Scientist: What surface of the target does the binder cover?

Colleague: On this Aspergillus inhibitor I9 domain-containing protein, the nanobody covers a helical face and the neighbouring strand and loops, where hydrophobic side chains lie among charged ones. The structures and effects we discuss are all predictions, with no binding measurements behind them.

Scientist: Here are the sequences, numbered sequentially rather than by an antibody scheme.

Target: MTSSVSIRFKSLEAFEKNNDAVMKIIREIGGTDKFVATKSFPPAYSHWALSQEAIDKLKALDGVVVQVSAEDDEDLPV

Starting nanobody: QVQLQESGGGLVQAGGSLRLSCKASGILVRFSLTTWYRQAPGKERELVALITDQGDPNTVDSVKGRFTISRDNVQNTVYLEMNNLKPEDTAVYYCNANDMRTLRSYWGQGTQVTVSS

Structure prediction before any mutation:
Amino acid sequence: MTSSVSIRFKSLEAFEKNNDAVMKIIREIGGTDKFVATKSFPPAYSHWALSQEAIDKLKALDGVVVQVSAEDDEDLPV
Amino acid sequence: QVQLQESGGGLVQAGGSLRLSCKASGILVRFSLTTWYRQAPGKERELVALITDQGDPNTVDSVKGRFTISRDNVQNTVYLEMNNLKPEDTAVYYCNANDMRTLRSYWGQGTQVTVSS
């Protein structure tokens, strides 16, 4: 099962320290076809089909915030 | 095979201008998130500016209004235009490119910028 996620950094320092690890995790686990940078600063990333294994590894990085969108439209918390 | 070559550094008086270039080969900057970092002696490397693969530029607050990042997809080069330079801008400037198709990261060797007062 995969989820749509937003990946953000709490600070520029977190981006500087962890961006390489974020890229490596996505490259090794998630595939690159569904990974895009957004306009925010520091950059945020979207991946619309990221595995739970990848999500867990990203959340373990200090200052990296992973926000998971609903798995289905009906399951979104209101 | 992938190379990033920085150029355009040098010695300049305070208030002066320089334009740094990061010329890529083996990857395309149009598909890369390209970042300029700098490192002054005895300090940690710090982010200065970036341009996303979508072409969205951003600079850190300390250089806002003085530095502009831009990209030329035909020349496969990313630029950092630095105006109104100050002694605290003295550092080695590095470009970093993340190829968003492969998510591999590449670094240049750096170019020295020295701003005299």

Each step is compared with the reference, the best design so far. What does M100W in CDR3 do?

Colleague: Computed binding goes down sharply. The binder's M100 lies against target M23, F35 and Y45, whereas the variant cannot be placed reliably. A rigid tryptophan may be too bulky for a space that suits flexible methionine.

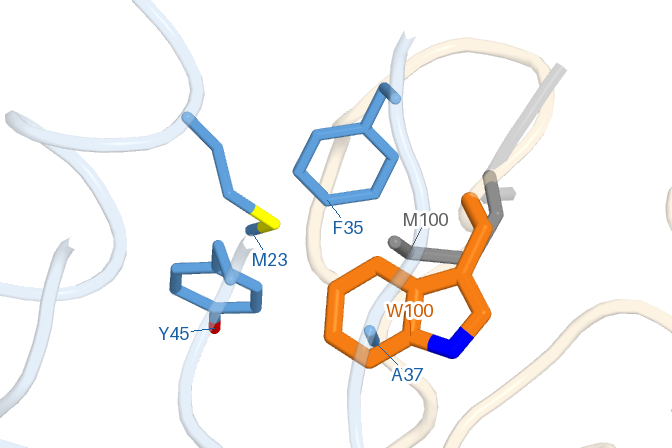
M100W near target M23, F35, A37 and Y45, with the old side chain gray, the new one orange and target residues blue. Each close-up shows one of several predicted models, with close polar atoms joined by dashes; the text counts only contacts that most of the models share.

Scientist: What about D53S and D56G in CDR2, with R104Y in CDR3?

Colleague: They underperform badly in silico. Originally, D53 grazes target A37, D56 meets target K39, and R104 meets target R27. The variant has no dependable binding arrangement, and this step cannot separate the three substitutions.

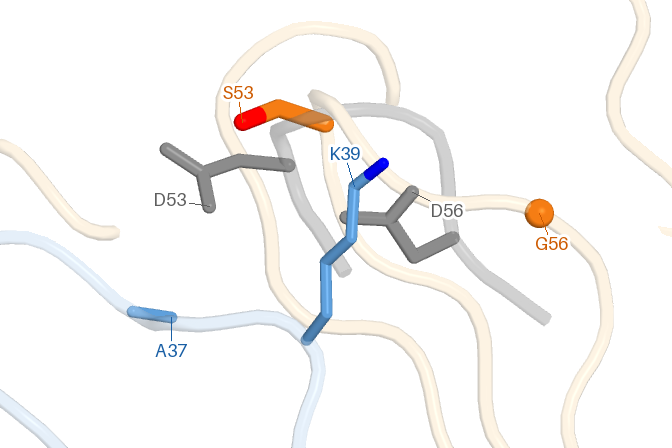
D53S and D56G, overlaid on the earlier pose, near target A37 and K39.

Scientist: And L33M in CDR1, with D53Y and D56N?

Colleague: Computed binding is about level. Binder position 33 keeps target P43 but trades Y45 for F15, Y53 rests on target A37, and N56 hydrogen-bonds to the backbone of target K39. The binder's Q54 gains contacts while its M100 loses target Y45, so gains and losses may cancel. We keep the starting design.

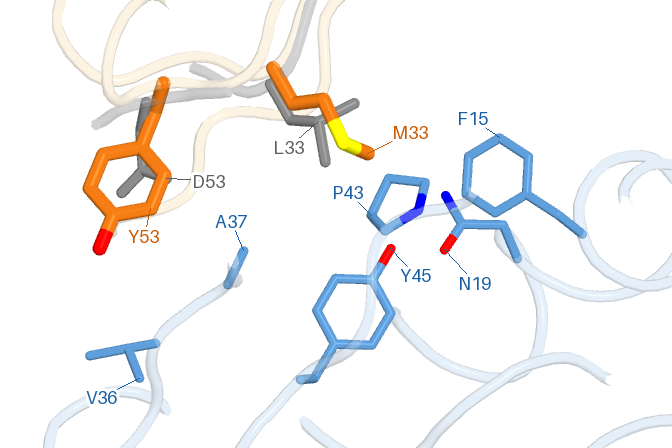
L33M and D53Y with target F15, N19, V36, A37, P43 and Y45.

Scientist: How does N98D in CDR3 fare?

Colleague: It underperforms in silico. N98 touches target M23, but with aspartate the binder docks differently, placing D98 by target I29 and E53 and in a salt bridge with target K57. A charge may be unwelcome against the hydrophobic methionine.

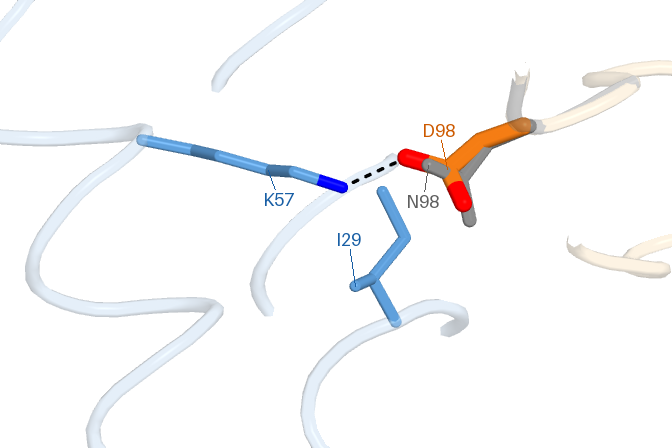
N98D near target I29 and K57, with the old binder overlaid on the new pose.

Scientist: What happens with R104Y alone?

Colleague: Computed binding goes up. Arginine puts a positive charge beside target R27, and tyrosine keeps the contact while presumably relieving the repulsion. The binder's S105 also gains a hydrogen bond to target D20. This becomes the reference, and it suggests that the earlier loss with R104Y came from D53S, D56G or both.

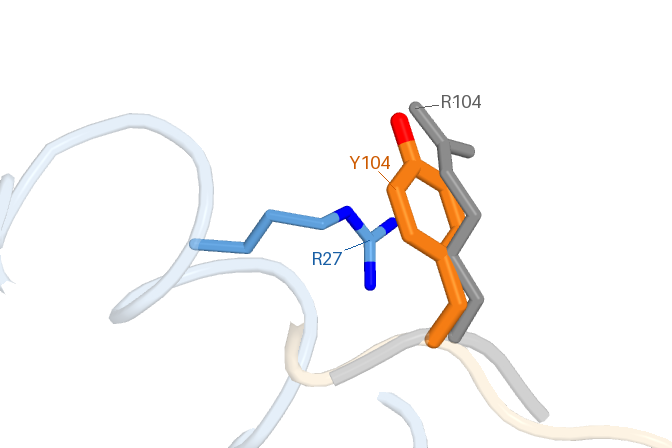
R104Y beside target R27.

Scientist: Next, L33T, L50R and T102D, one in each CDR?

Colleague: Computed binding falls steeply. In the reference, L33 touches target P43 and Y45, CDR2's L50 touches target F15, F41 and P43, and T102 only brushes target R27. No trustworthy complex emerges for the variant. Putting polar and charged groups on that hydrophobic patch is a plausible cause, though no substitution is isolated.

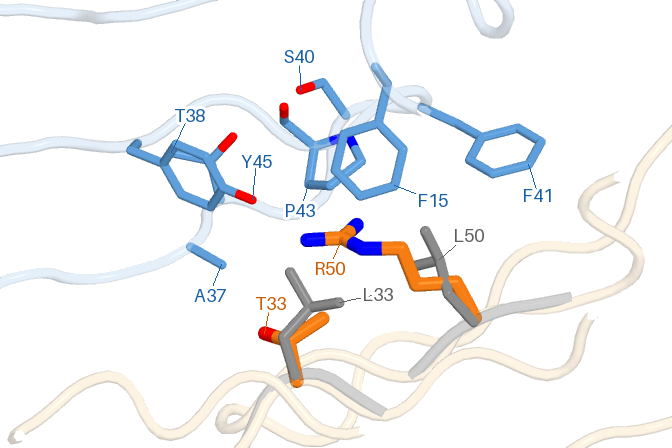
L50R and L33T, overlaid on the earlier pose, near target F15, A37, T38, S40, F41, P43 and Y45.

Scientist: And L50F?

Colleague: That underperforms the reference in silico. Of leucine's target partners, F15, F41 and P43, phenylalanine retains only F41. The binder moves, its L33 takes up target F15 and F41, and its D56 and N58 lose their contacts. Shape seems to matter here as well as hydrophobicity.

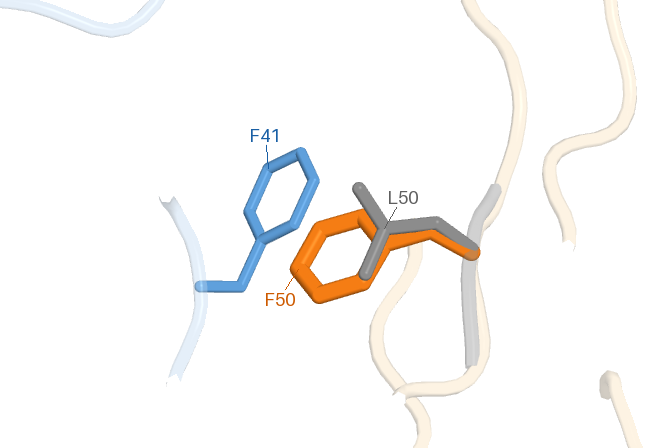
L50F beside target F41, with the old binder overlaid on the new pose.

Scientist: Suppose L50F comes with L103M and Y104F in CDR3?

Colleague: Computed binding goes down. F50 reaches target K39, F41 and P43, but not F15. M103 preserves leucine's contacts with target M23, I26, R27 and F35, including the backbone hydrogen bond to R27, and F104 still meets that arginine. Since L50F loses ground alone, it may account for this result.

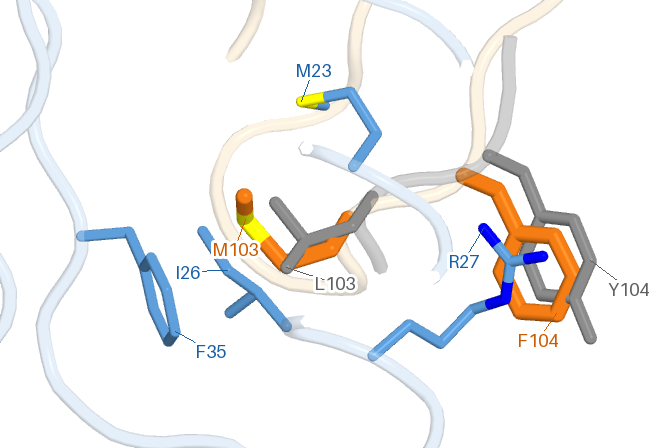
L103M and Y104F with target M23, I26, R27 and F35.

Scientist: What of T52F in CDR2, with N96K and N98L in CDR3?

Colleague: They outperform the reference by a wide margin in silico. Binder position 52 moves from target A37 to T38. Position 96, previously without a consistent partner, forms a salt bridge with target D20, and L98 gives target M23 a hydrophobic neighbour in place of an amide. The last two look chemically well matched, but the credit belongs to the set. All three carry forward, despite some lost contacts at binder L33, D56 and V60.

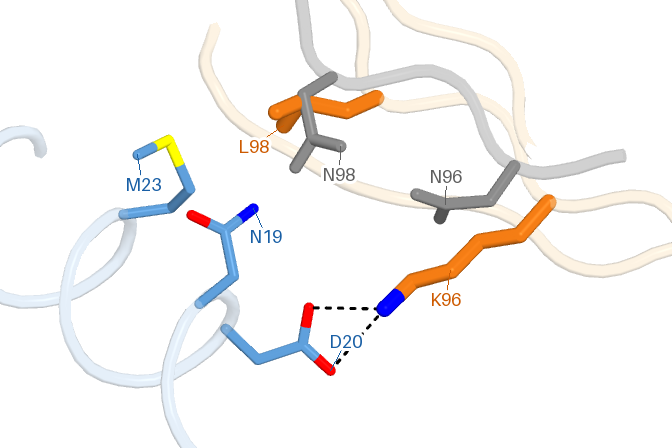
N98L and N96K with target N19, D20 and M23.

Scientist: How about L33Y, L50W and Y104E?

Colleague: Computed binding drops heavily. Y33 extends from target P43 to F15 and F41, but W50 keeps only F41, which the binder's L47 and N58 both lose. The larger rings may crowd out their neighbours. E104 touches target R27 without a predicted salt bridge, despite the opposite charge.

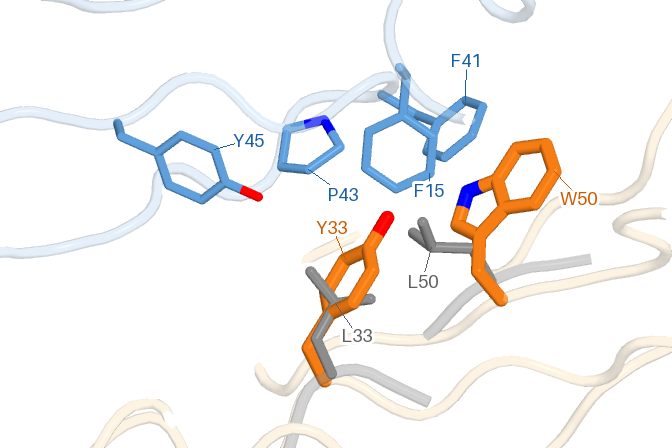
L33Y and L50W with target F15, F41, P43 and Y45.

Scientist: What does Q54G in CDR2 do?

Colleague: Computed binding is essentially unchanged. Glutamine and glycine both merely skim target K39, so this side chain seems to contribute little here. The reference stays.

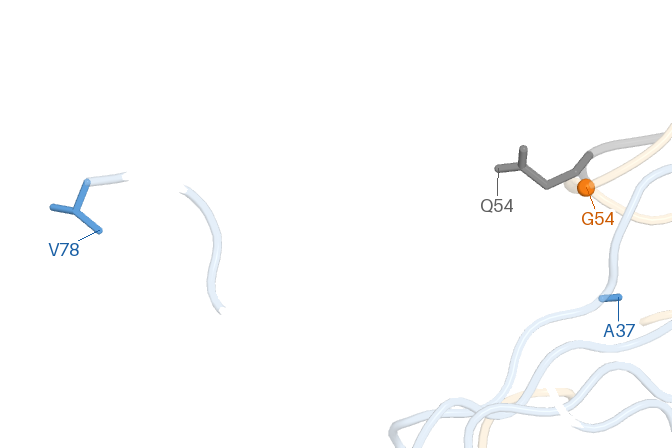
Q54G with target A37 and V78.

Scientist: And N58E, also in CDR2?

Colleague: It outperforms the reference in silico. Glutamate touches target F41 just as asparagine does, while the binder's F52, Q54 and D56 gain contact with target K39. The added negative charge may help settle CDR2 around that lysine, though E58 itself shows no salt bridge. This is now the reference.

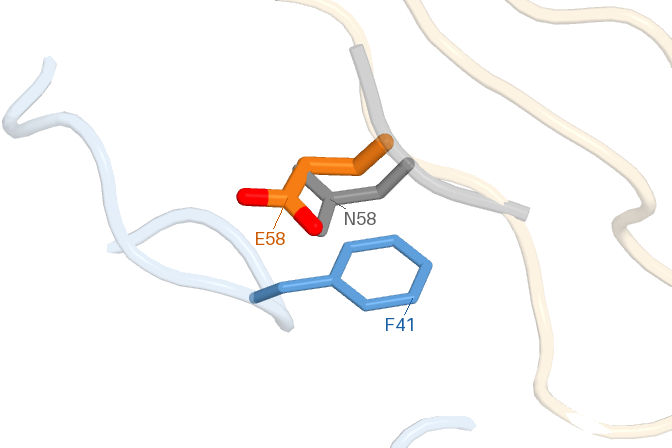
N58E beside target F41.

Scientist: What about F52E?

Colleague: Computed binding goes down. The binder's F52 now lies against target K39 and P43, and glutamate retains only P43. Binder D56 also loses its salt bridge to target K39, and framework V60 loses target F41. The ring probably supports the lysine's hydrocarbon stem in a way another acid cannot.

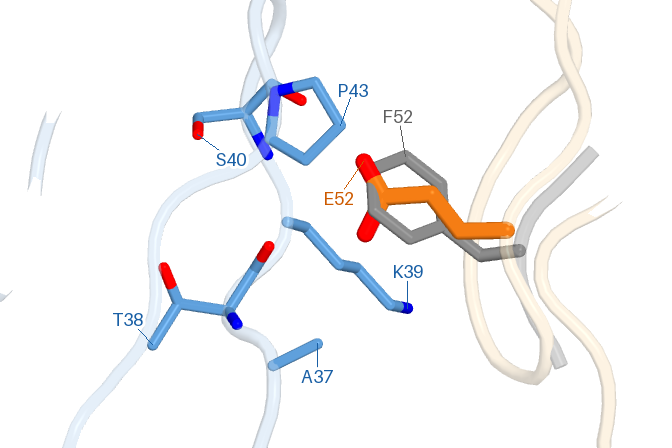
F52E with target A37, T38, K39, S40 and P43.

Scientist: Then D56W, L98E and Y104Q together?

Colleague: The combination underperforms in silico. W56 touches target T38 and K39 but gives up the salt bridge. E98 keeps target M23 and hydrogen-bonds to N19, yet sits near the negative D20. Q104 still meets target R27. Other contacts rearrange too, so the poorer charge pairing is only a likely explanation.

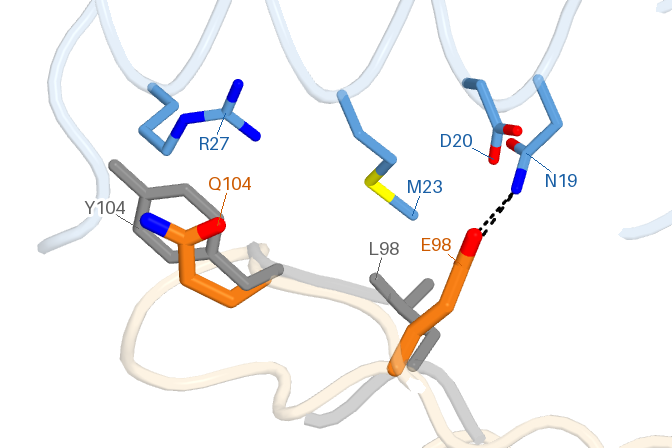
L98E and Y104Q with target N19, D20, M23 and R27.

Scientist: How do T102P, L103R and Y104W fare?

Colleague: Computed binding goes down a long way. T102 has only glancing contacts and Y104 rests on target R27, while L103 nestles among target M23, I26, T32 and F35, with a backbone hydrogen bond to R27. The variant's position is unresolved. Arginine seems ill suited to that largely hydrophobic site, though proline or tryptophan could also disturb the loop.

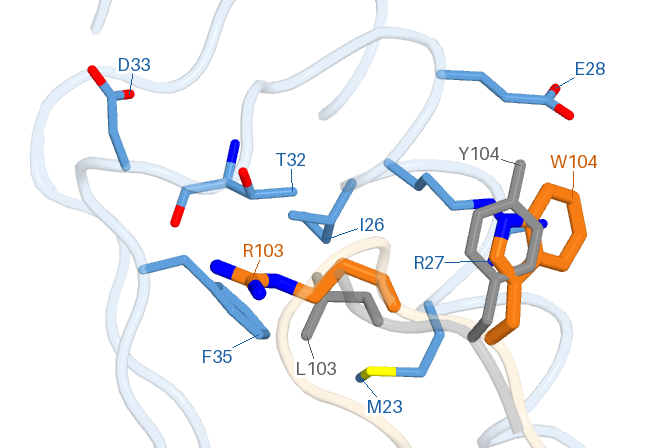
L103R and Y104W, overlaid on the earlier pose, near target M23, I26, R27, E28, T32, D33 and F35.

Scientist: And L98F?

Colleague: It underperforms severely in silico. Both side chains touch target M23, and the binder's M100 even gains target A37, so the contacts do not explain the loss. The ring may simply fit less well.

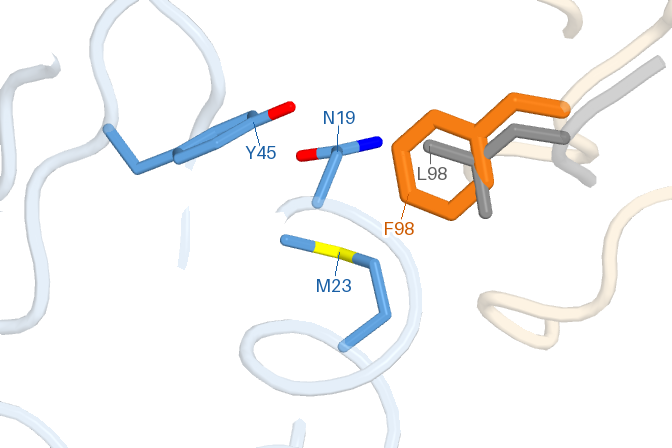
L98F with target N19, M23 and Y45.

Scientist: Which design is best overall?

Colleague: The one carrying T52F, N58E, N96K, N98L and R104Y, which far outperforms the start in silico and has a confidently predicted interface.

Final nanobody: QVQLQESGGGLVQAGGSLRLSCKASGILVRFSLTTWYRQAPGKERELVALIFDQGDPETVDSVKGRFTISRDNVQNTVYLEMNNLKPEDTAVYYCKALDMRTLYSYWGQGTQVTVSS

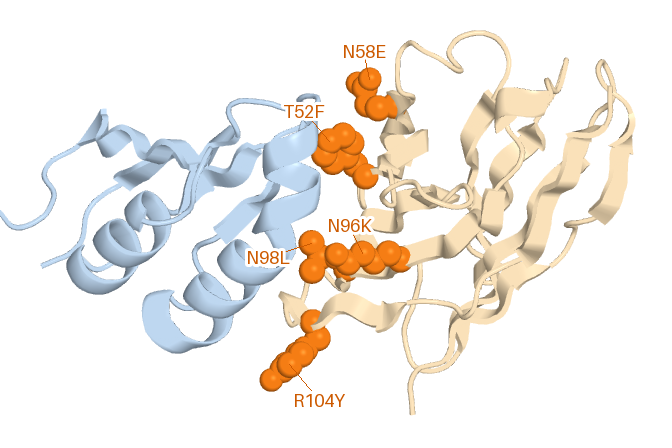
The final complex, with the target pale blue, the binder pale orange and side chains that differ from the start as orange spheres.

Scientist: So what does this target want from a binder?

Colleague: The predictions favor hydrophobic side chains of the right size on two patches. Binder L33, L47 and L50 cover the target's F15, F41 and P43 patch, while L98 and L103 cover the one around target M23, I26 and F35. Leucines 47 and 103 also make backbone hydrogen bonds, to target E16 and R27 respectively.

Around those patches, they favor matched charges, with binder K96 facing target D20 and binder D56 facing target K39, although the value of neither is isolated. They also favor phenylalanine at binder position 52, glutamate at 58 and neutral tyrosine at 104, while 54 looks tolerant.

They argue against aromatic rings at binder positions 50, 98 and 100, acids at 52 and 98, and arginine at 104 beside target R27. Charges at 50 and 103 also look risky, though that evidence comes only from combined substitutions.